Interviewer: The target is a bacterial RusA family crossover junction endodeoxyribonuclease: MMRTMNKIDEIVFELDIRPISASRPRVFKNGGVSHSETYQKFAKDVPTEIENLFSEEEIELMRQKLRNDDINIGYKVHQDLIFRCNNEDFWDVPMIVKPDIDNVIKAVFDQVYNYLGLDDKRIFSVESIKKYGSNDKIVSWIEVFEIPKYVSKRKTRKRTKKEPTLEELEKELEKLMRGVDNE

The starting nanobody, numbered sequentially like the target, is: QVQLQESGGGLVQAGGSLRLSCAASGRTSSIQQYGWFRQAPGKEREFVAAVEVRGGDTYNADSVKGRFTISRDNAKNTVSLQMNSLKPEDTAVYYCAATIFVTTRESDYLYWGQGTQVTVSS

Here is the predicted structure of the unmutated complex.
């Protein structure tokens, strides 16, 4: 039986930024690490564009929805990765040249979603389209769902003694209450 | 950051029609939905209708389905509520609201107008 997933929030925005490939960082002999100049610029430009679009209050509300610790949340994420081209016959046409889409998705995860506090392990669906358009743009949709909390069937085990301590009972009760809350 | 100004409220006879308008100004580029809420005396404010900025999808509360129509003019940054077949139960202060989210929950709407009174007489 698949438990019902409830969509509880949706966040949509556009960044007027050229999508870029996340590059493999360069590691120096002294242990230092650097990224390409293009990636470094993207990393600086993303917060600036988000702060141009949203007030600090709005950003904090988005972060609260994406980092809600009171409920078990997961995400579907969608990106339109739009590269400007001068030939308008190609606007909205899939782009099948470099950069590779997986590297662009990684740059969005690293810089856009991380800035918003989105926890990557909670992403359960990714849809991305790499295409031409009239302007360089990243269009992002984030759908937030309440997900049933995983409960392991191996929580009960034989004790070496038959009577647990009060502390052990309180911890077990707390675990059980969290499991019931997620149902 | 966003200012909302309602207009078009007033007194109308039951069965009549009224059109509310909401002008949005300020930093509106991040707004994803506009909505109308209403509050009758002694009651909690309730959702009436919403329109998504992208794609134009609309949502109506069950109590107003078939009677009220929300619409938006992108070029003018205005949102309208056409109210037909009005009933005395529709009497309330109507508020325009805006949010950066895609939602019908009142708590997610950050920006609110001052409200416009609609009174439906028997």
């Amino acid at each position: 039986m698949m438990r019902t997933m409830n969509k509880i929030d949706e966040i949509v925005f556009e960044l007027d930024i050229r999508p870029i490939s996340a590059s493999r960082p360069r590691v120096f002999k002294n242990g230092g690490v650097s990224h390409s100049e293009t990636y470094q610029k993207f990393a600086k430009d993303v917060p600036t564009e988000i702060e141009n679009l949203f007030s600090e209050e709005e950003i904090e509300l988005m972060r609260q929805k994406l980092r809600n610790d009171d409920i078990n949340i997961g995400y579907k994420v969608h990106q339109d990765l739009i590269f400007r081209c001068n030939n308008e016959d190609f606007w909205d046409v899939p782009m099948i040249v470099k950069p590779d889409i997986d590297n662009v998705i990684k740059a969005v995860f690293d810089q856009v979603y991380n800035y918003l506090g989105l926890d990557d392990k909670r992403i359960f669906s990714v849809e991305s389209i790499k295409k031409y358009g009239s302007n360089d743009k990243i269009v992002s949709w984030i759908e937030v769902f309440e997900i049933p909390k995983y409960v392991s069937k191996r929580k009960t085990r034989k004790r070496t003694k038959k009577e647990p301590t009060l502390e052990e009972l309180e911890k077990e009760l707390e675990k059980l209450m969290r499991g019931v809350d997620n149902e | 950051q966003v200012q909302l100004q309602e207009s078009g409220g007033g007194l109308v006879q039951a069965g009549g029609s009224l059109r509310l308008s909401c002008a949005a100004s300020g930093r509106t580029s991040s707004i994803q939905q506009y909505g109308w809420f209403r509050q009758a005396p002694g009651k909690e404010r309730e959702f009436v209708a919403a329109v998504e900025v992208r794609g134009g999808d609309t949502y109506n509360a069950d109590s107003v389905k078939g009677r009220f129509t929300i619409s938006r003019d992108n070029a003018k940054n205005t949102v309208s509520l056409q109210m037909n077949s009005l009933k005395p139960e529709d009497t309330a202060v109507y508020y325009c609201a805006a949010t950066i989210f895609v939602t019908t929950r009142e708590s997610d709407y950050l920006y609110w107008g001052q409200g416009t009174q609609v009174t439906v007489s028997s």

Designer: Every structure and binding outcome here comes from computed models of the interface, not from measurement.

Interviewer: The binder's Ser30, in CDR1, rests on the target's Phe54, while Ile100, in CDR3, touches Phe54, Glu58 and Met62. Does the p.Ser30Ala, p.Ile100Thr variant show enhanced predicted affinity over the start?

Designer: No, greatly diminished, with no reliable pose. A smaller, more polar residue at 100 may cover that largely greasy patch poorly, though either mutation could be responsible.

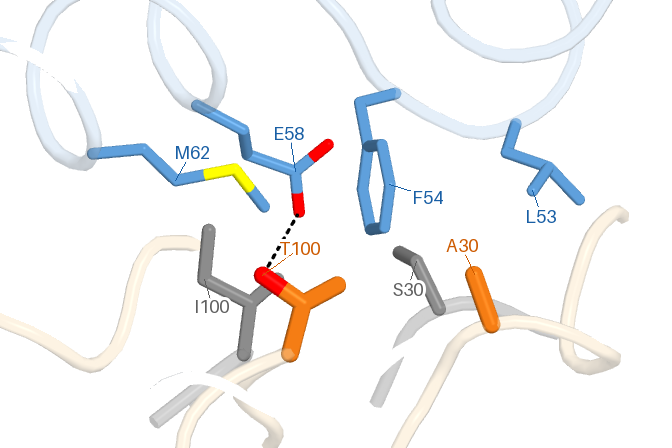
Mutations p.Ser30Ala and p.Ile100Thr near the target's Phe54, Glu58 and Met62, with old side chains gray, new ones orange and target residues blue. In every panel, a dashed line is a polar contact in that particular model; a bond that most other predictions lack is treated as absent in the text.

Interviewer: Arg27, in CDR1, lies against the target's Phe54 and hydrogen-bonds to its backbone and Asn52's. Characterise the predicted outcome of p.Arg27Leu.

Designer: Essentially unchanged binding. Leucine only grazes the target's Asn52 and Leu53. The binder's Gln32 loses its hydrogen bond to the target's Val12, while Ser30 gains one to Leu53's backbone, perhaps compensating. We keep the starting design.

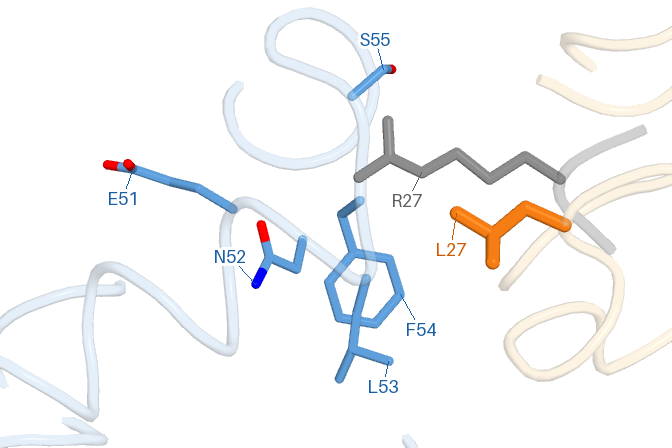
Mutation p.Arg27Leu beside the target's Asn52, Leu53 and Phe54.

Interviewer: The binder's Arg54, in CDR2, forms a salt bridge with the target's Glu14, and Phe101, in CDR3, contacts Ile11, Leu61, Met62 and Lys65. Consider p.Arg54Glu with p.Phe101Tyr. Do they raise, lower or preserve predicted binding?

Designer: They lower it sharply, leaving no trustworthy pose. Glutamate could repel Glu14, and tyrosine's hydroxyl may be awkward among hydrophobic side chains; this variant cannot separate the two.

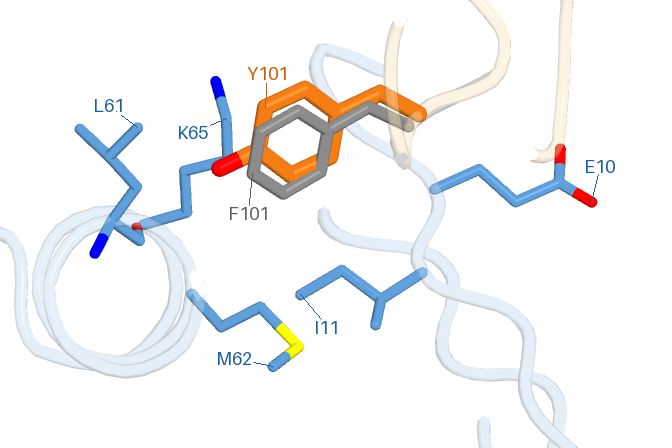
Mutation p.Phe101Tyr, laid onto the earlier pose, among the target's Ile11, Leu61, Met62 and Lys65.

Interviewer: Val102, in CDR3, touches the target's Glu10 and pairs with it backbone to backbone, while Arg27 holds the Asn52 and Phe54 loop region. Does p.Arg27Asn with p.Val102Thr enhance predicted affinity?

Designer: No, it is comparable, so neither is kept. Neither new residue makes lasting contact. The binder also loses its Glu14 salt bridge and packing on Val12 and Ile11, gaining only Ser30's hydrogen bond to Leu53. The contacts don't explain why so little changes.

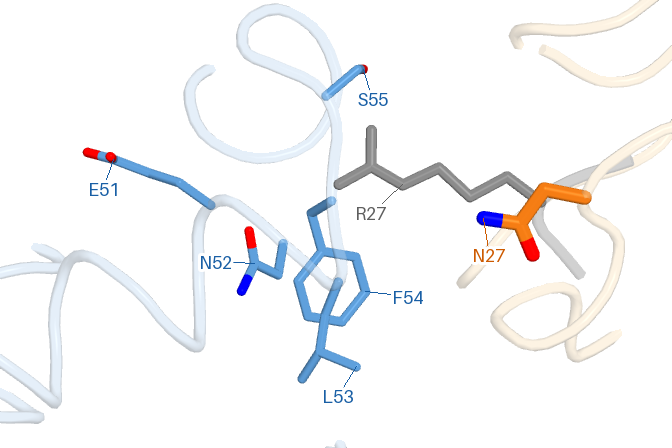
Mutation p.Arg27Asn near the target's Asn52, Leu53 and Phe54.

Interviewer: Characterise the predicted outcome of p.Arg54Phe with p.Val102Gly, replacing the binder's partners for Glu14 and Glu10.

Designer: Impaired binding. The new phenylalanine finds no stable partner. Glycine keeps the backbone hydrogen bond to Glu10 but has no side chain to pack there. Lost charge pairing, lost packing or a floppier loop could each contribute.

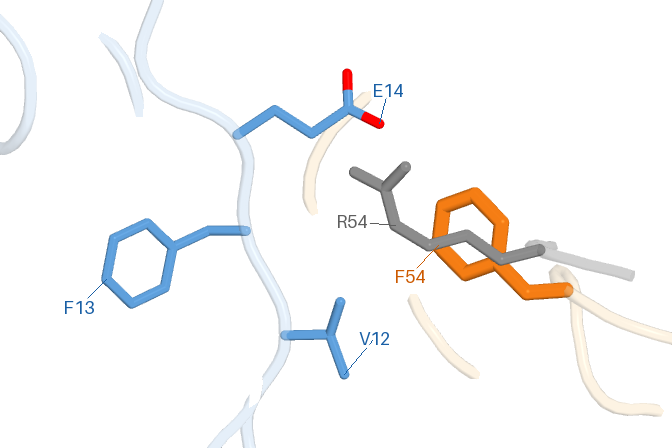
Mutation p.Arg54Phe near the target's Val12, Phe13 and Glu14.

Interviewer: Arg105, in CDR3, hydrogen-bonds to the target's Ile8 backbone and forms a salt bridge with Asp9, though it sits near the like-charged Lys65. Consider p.Arg105Val with p.Arg27Tyr, which replaces the arginine on the target's Phe54. What happens to predicted binding?

Designer: It falls steeply. Tyrosine merely brushes the target's Leu53, and valine makes no consistent contact. Other replacements at 27 are tolerated, so I suspect position 105, without being able to clear the tyrosine.

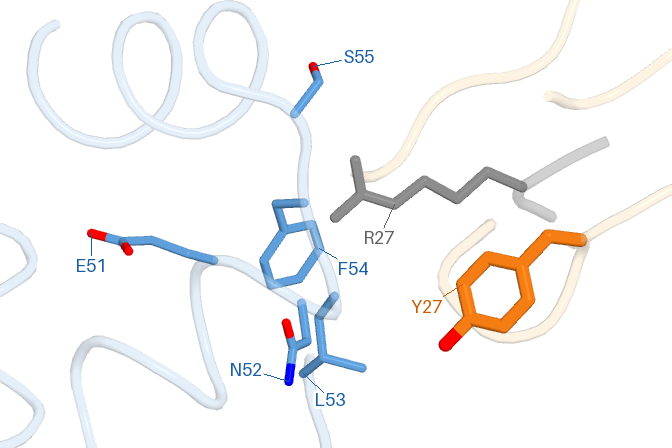
Mutation p.Arg27Tyr beside the target's Asn52, Leu53 and Phe54.

Interviewer: Does p.Arg105Trp alone, replacing those contacts with Ile8 and Asp9, enhance predicted affinity?

Designer: No, it is diminished. Tryptophan never settles against the target. Relief from any repulsion by Lys65 is evidently not enough; this acidic strand probably prefers a flexible, positive side chain.

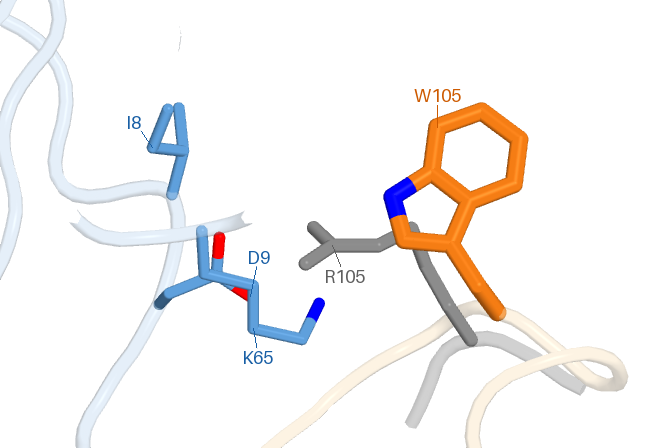
Mutation p.Arg105Trp near the target's Ile8, Asp9 and Lys65.

Interviewer: The binder's Ser30 touches the target's Phe54, and its Arg54 pairs with Glu14. Characterise the predicted outcome of p.Ser30Asp with p.Arg54Asn.

Designer: Impaired binding. Aspartate still rests on Phe54, but asparagine has no dependable contact. Gln32 lets go of the target's Val12, and Val102 stops packing on Glu10. Both mutations make the binder more negative, which may suit this acidic surface badly.

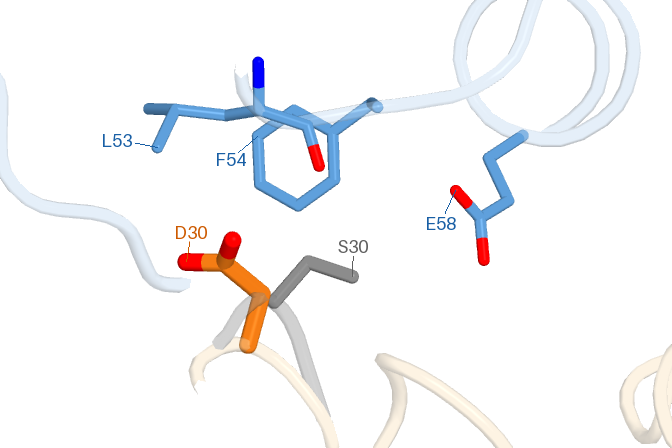
Mutation p.Ser30Asp near the target's Leu53, Phe54 and Glu58.

Interviewer: Phe101 sits among the target's Ile11, Leu61, Met62 and Lys65, and Val102 lies along Glu10. Consider p.Phe101Leu with p.Val102Ile. Do they raise, lower or preserve predicted binding?

Designer: They raise it, making this the best design so far. Leucine keeps those contacts except Met62, and isoleucine retains both the backbone bond and the packing on Glu10. Ser30 gains a hydrogen bond to the target's Glu58, while Gln32 loses its bond to Val12 and Ile100 its contact with Phe54. The aliphatic pair may fit better between strand and helix, but neither earns the credit alone.

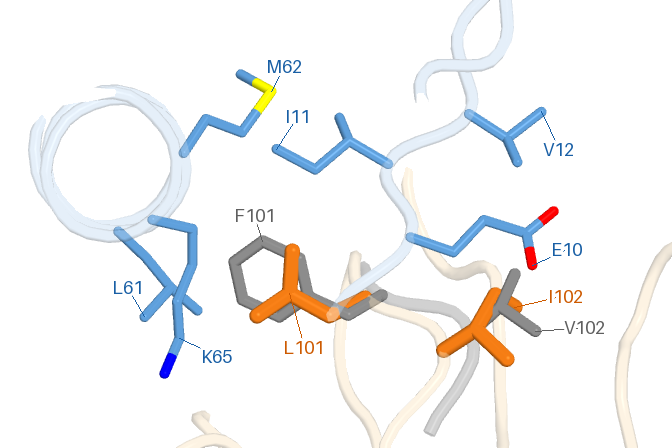
Mutations p.Phe101Leu and p.Val102Ile against the target's Glu10, Ile11, Leu61, Met62 and Lys65.

Interviewer: Asp108, in CDR3, forms a salt bridge with the target's Lys65 but lies close to the negative Asp9. Does p.Asp108Ser enhance predicted affinity over the best design so far?

Designer: Yes, and it is carried forward. Serine hydrogen-bonds to Lys65, while the binder's Arg105 trades its hydrogen bond to Ile8 for packing. A neutral hydroxyl probably keeps the lysine engaged without repelling Asp9, so a salt bridge can be worth giving up.

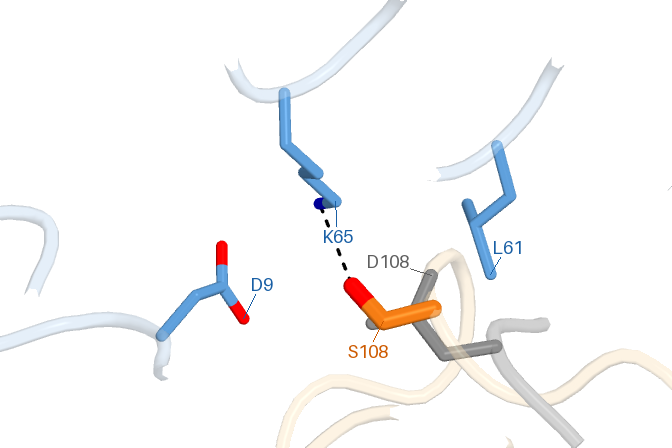
Mutation p.Asp108Ser near the target's Asp9, Leu61 and Lys65.

Interviewer: Characterise the predicted outcome of p.Ser108Phe, replacing that hydrogen-bond partner of Lys65.

Designer: Severely impaired binding, with no credible pose. A bulky ring that cannot make that bond probably crowds this polar spot. Serine stays.

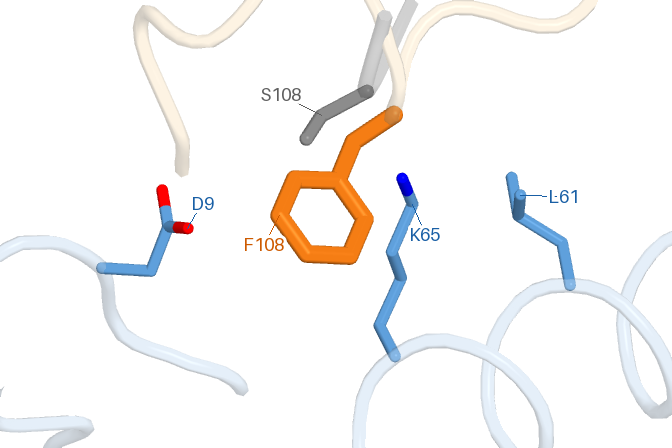
Mutation p.Ser108Phe near the target's Asp9, Leu61 and Lys65.

Interviewer: Leu101 touches the target's Ile11, Leu61 and Lys65. Consider p.Leu101Ile. Does it raise, lower or preserve predicted binding?

Designer: It preserves it. Isoleucine meets the same three residues; elsewhere, Arg54 gains packing on the target's Val12 and Arg105 loses it on Ile8. The site seems indifferent to where the chain branches, and leucine remains.

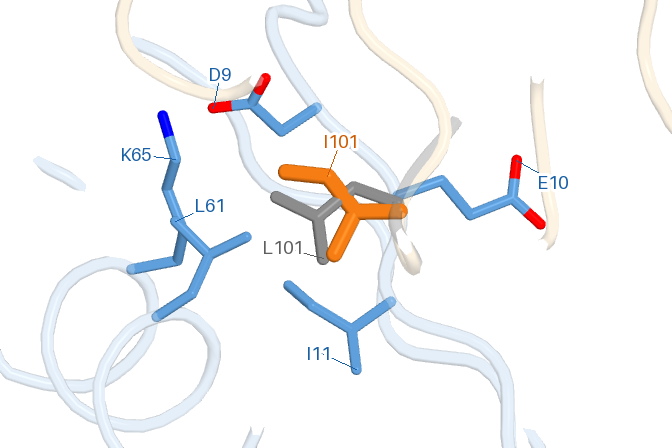
Mutation p.Leu101Ile among the target's Ile11, Leu61 and Lys65.

Interviewer: Ile100 lies on the target's Glu58 and Met62, in some models also Phe54. Thr103, further along CDR3, touches and hydrogen-bonds to Asp9. Does p.Ile100Pro with p.Thr103Ser enhance predicted affinity?

Designer: Yes, and both join the best design so far. Proline contacts all three residues plus Leu61. Serine keeps Asp9 and adds a hydrogen bond to Ile8's backbone. The binder's Gln32 regains its bond to Val12, Ser107 bonds to Lys65, Leu101 shifts from Lys65 to Met62, and Leu110 leaves Leu61. Proline may stiffen the loop and serine may fit closer to the strand, but their shares are unknown.

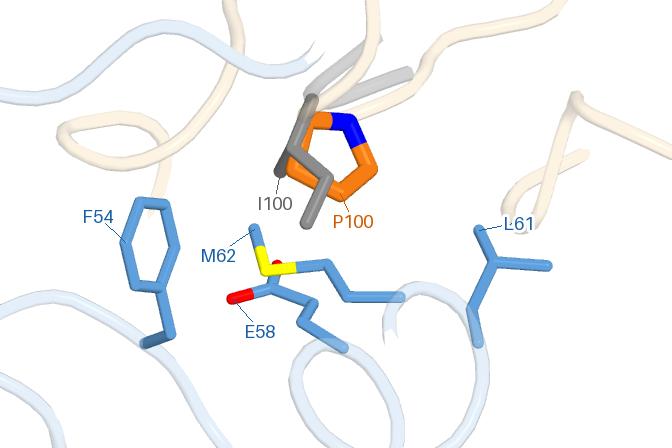
Mutation p.Ile100Pro against the target's Phe54, Glu58, Leu61 and Met62.

Interviewer: In CDR3, Thr99 only skims the target's Leu61, while Tyr111 rests on Glu58 and hydrogen-bonds to it. Characterise the predicted outcome of p.Thr99Leu with p.Tyr111Asn.

Designer: Heavily impaired binding, and no dependable pose. Asparagine may be too short to replace the tyrosine, or leucine may disturb the base of the loop. Neither is kept.

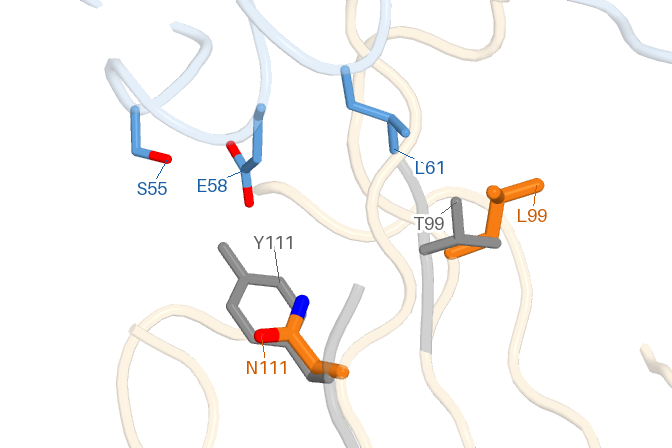
Mutations p.Thr99Leu and p.Tyr111Asn, laid onto the earlier pose, near the target's Ser55, Glu58 and Leu61.

Interviewer: Arg105 now packs on the target's Ile8, still near Lys65. Consider p.Arg105Lys. Does it raise, lower or preserve predicted binding?

Designer: It preserves it, so arginine stays. Lysine also packs on Ile8, and no longer sits close to Lys65. A long, positive side chain of either kind appears sufficient.

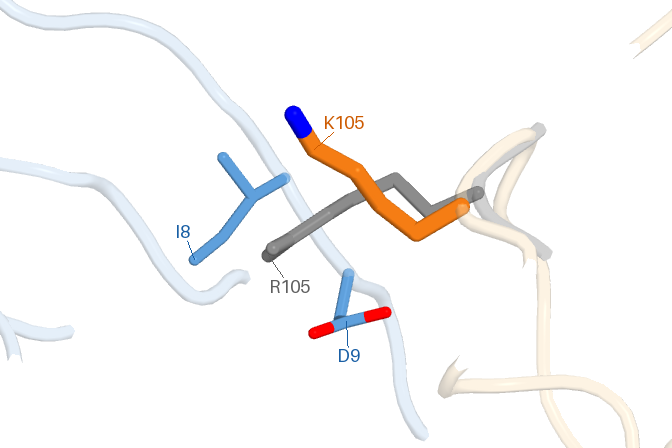
Mutation p.Arg105Lys beside the target's Ile8 and Asp9.

Interviewer: Which design is best overall?

Designer: The one carrying p.Ile100Pro, p.Phe101Leu, p.Val102Ile, p.Thr103Ser and p.Asp108Ser, all in CDR3. It is predicted to bind far better than the start, with a confidently modelled interface.

Its sequence is: QVQLQESGGGLVQAGGSLRLSCAASGRTSSIQQYGWFRQAPGKEREFVAAVEVRGGDTYNADSVKGRFTISRDNAKNTVSLQMNSLKPEDTAVYYCAATPLISTRESSYLYWGQGTQVTVSS

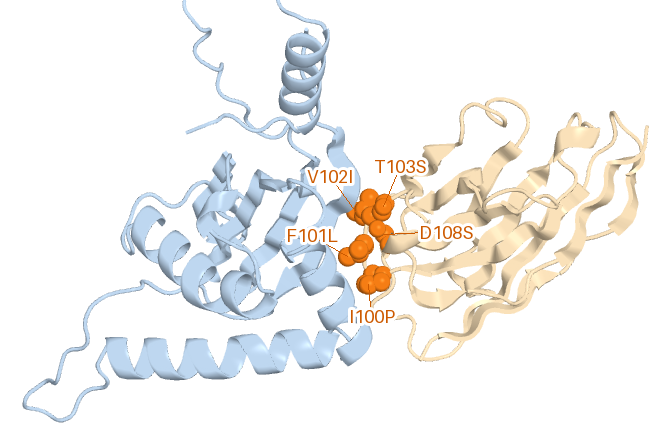
The whole final complex, with the target pale blue, the binder pale orange and side chains that differ from the start as orange spheres.

Interviewer: What does this target want from a binder?

Designer: The predictions favor a CDR3 that spans the target's Ile8 to Ile11 strand and its Glu58 to Lys65 helix. That means compact nonpolar residues in the middle: proline at 100 against Phe54, Leu61 and Met62, leucine or isoleucine at 101 against Ile11, and isoleucine at 102, pairing backbones with Glu10. Around them, the models favor serines at 103 and 108 to hydrogen-bond with Asp9 and, from 108, Lys65, along with arginine or lysine at 105 and tyrosine at 111 on Glu58.

Outside CDR3, position 27 tolerates leucine or asparagine. Ser30 and Arg54 seem worth keeping, though they only ever change alongside other mutations. The predictions argue against bulky aromatics at 105 or 108, negative charge beside Asp9 and, less certainly, acidic residues at 30 or 54.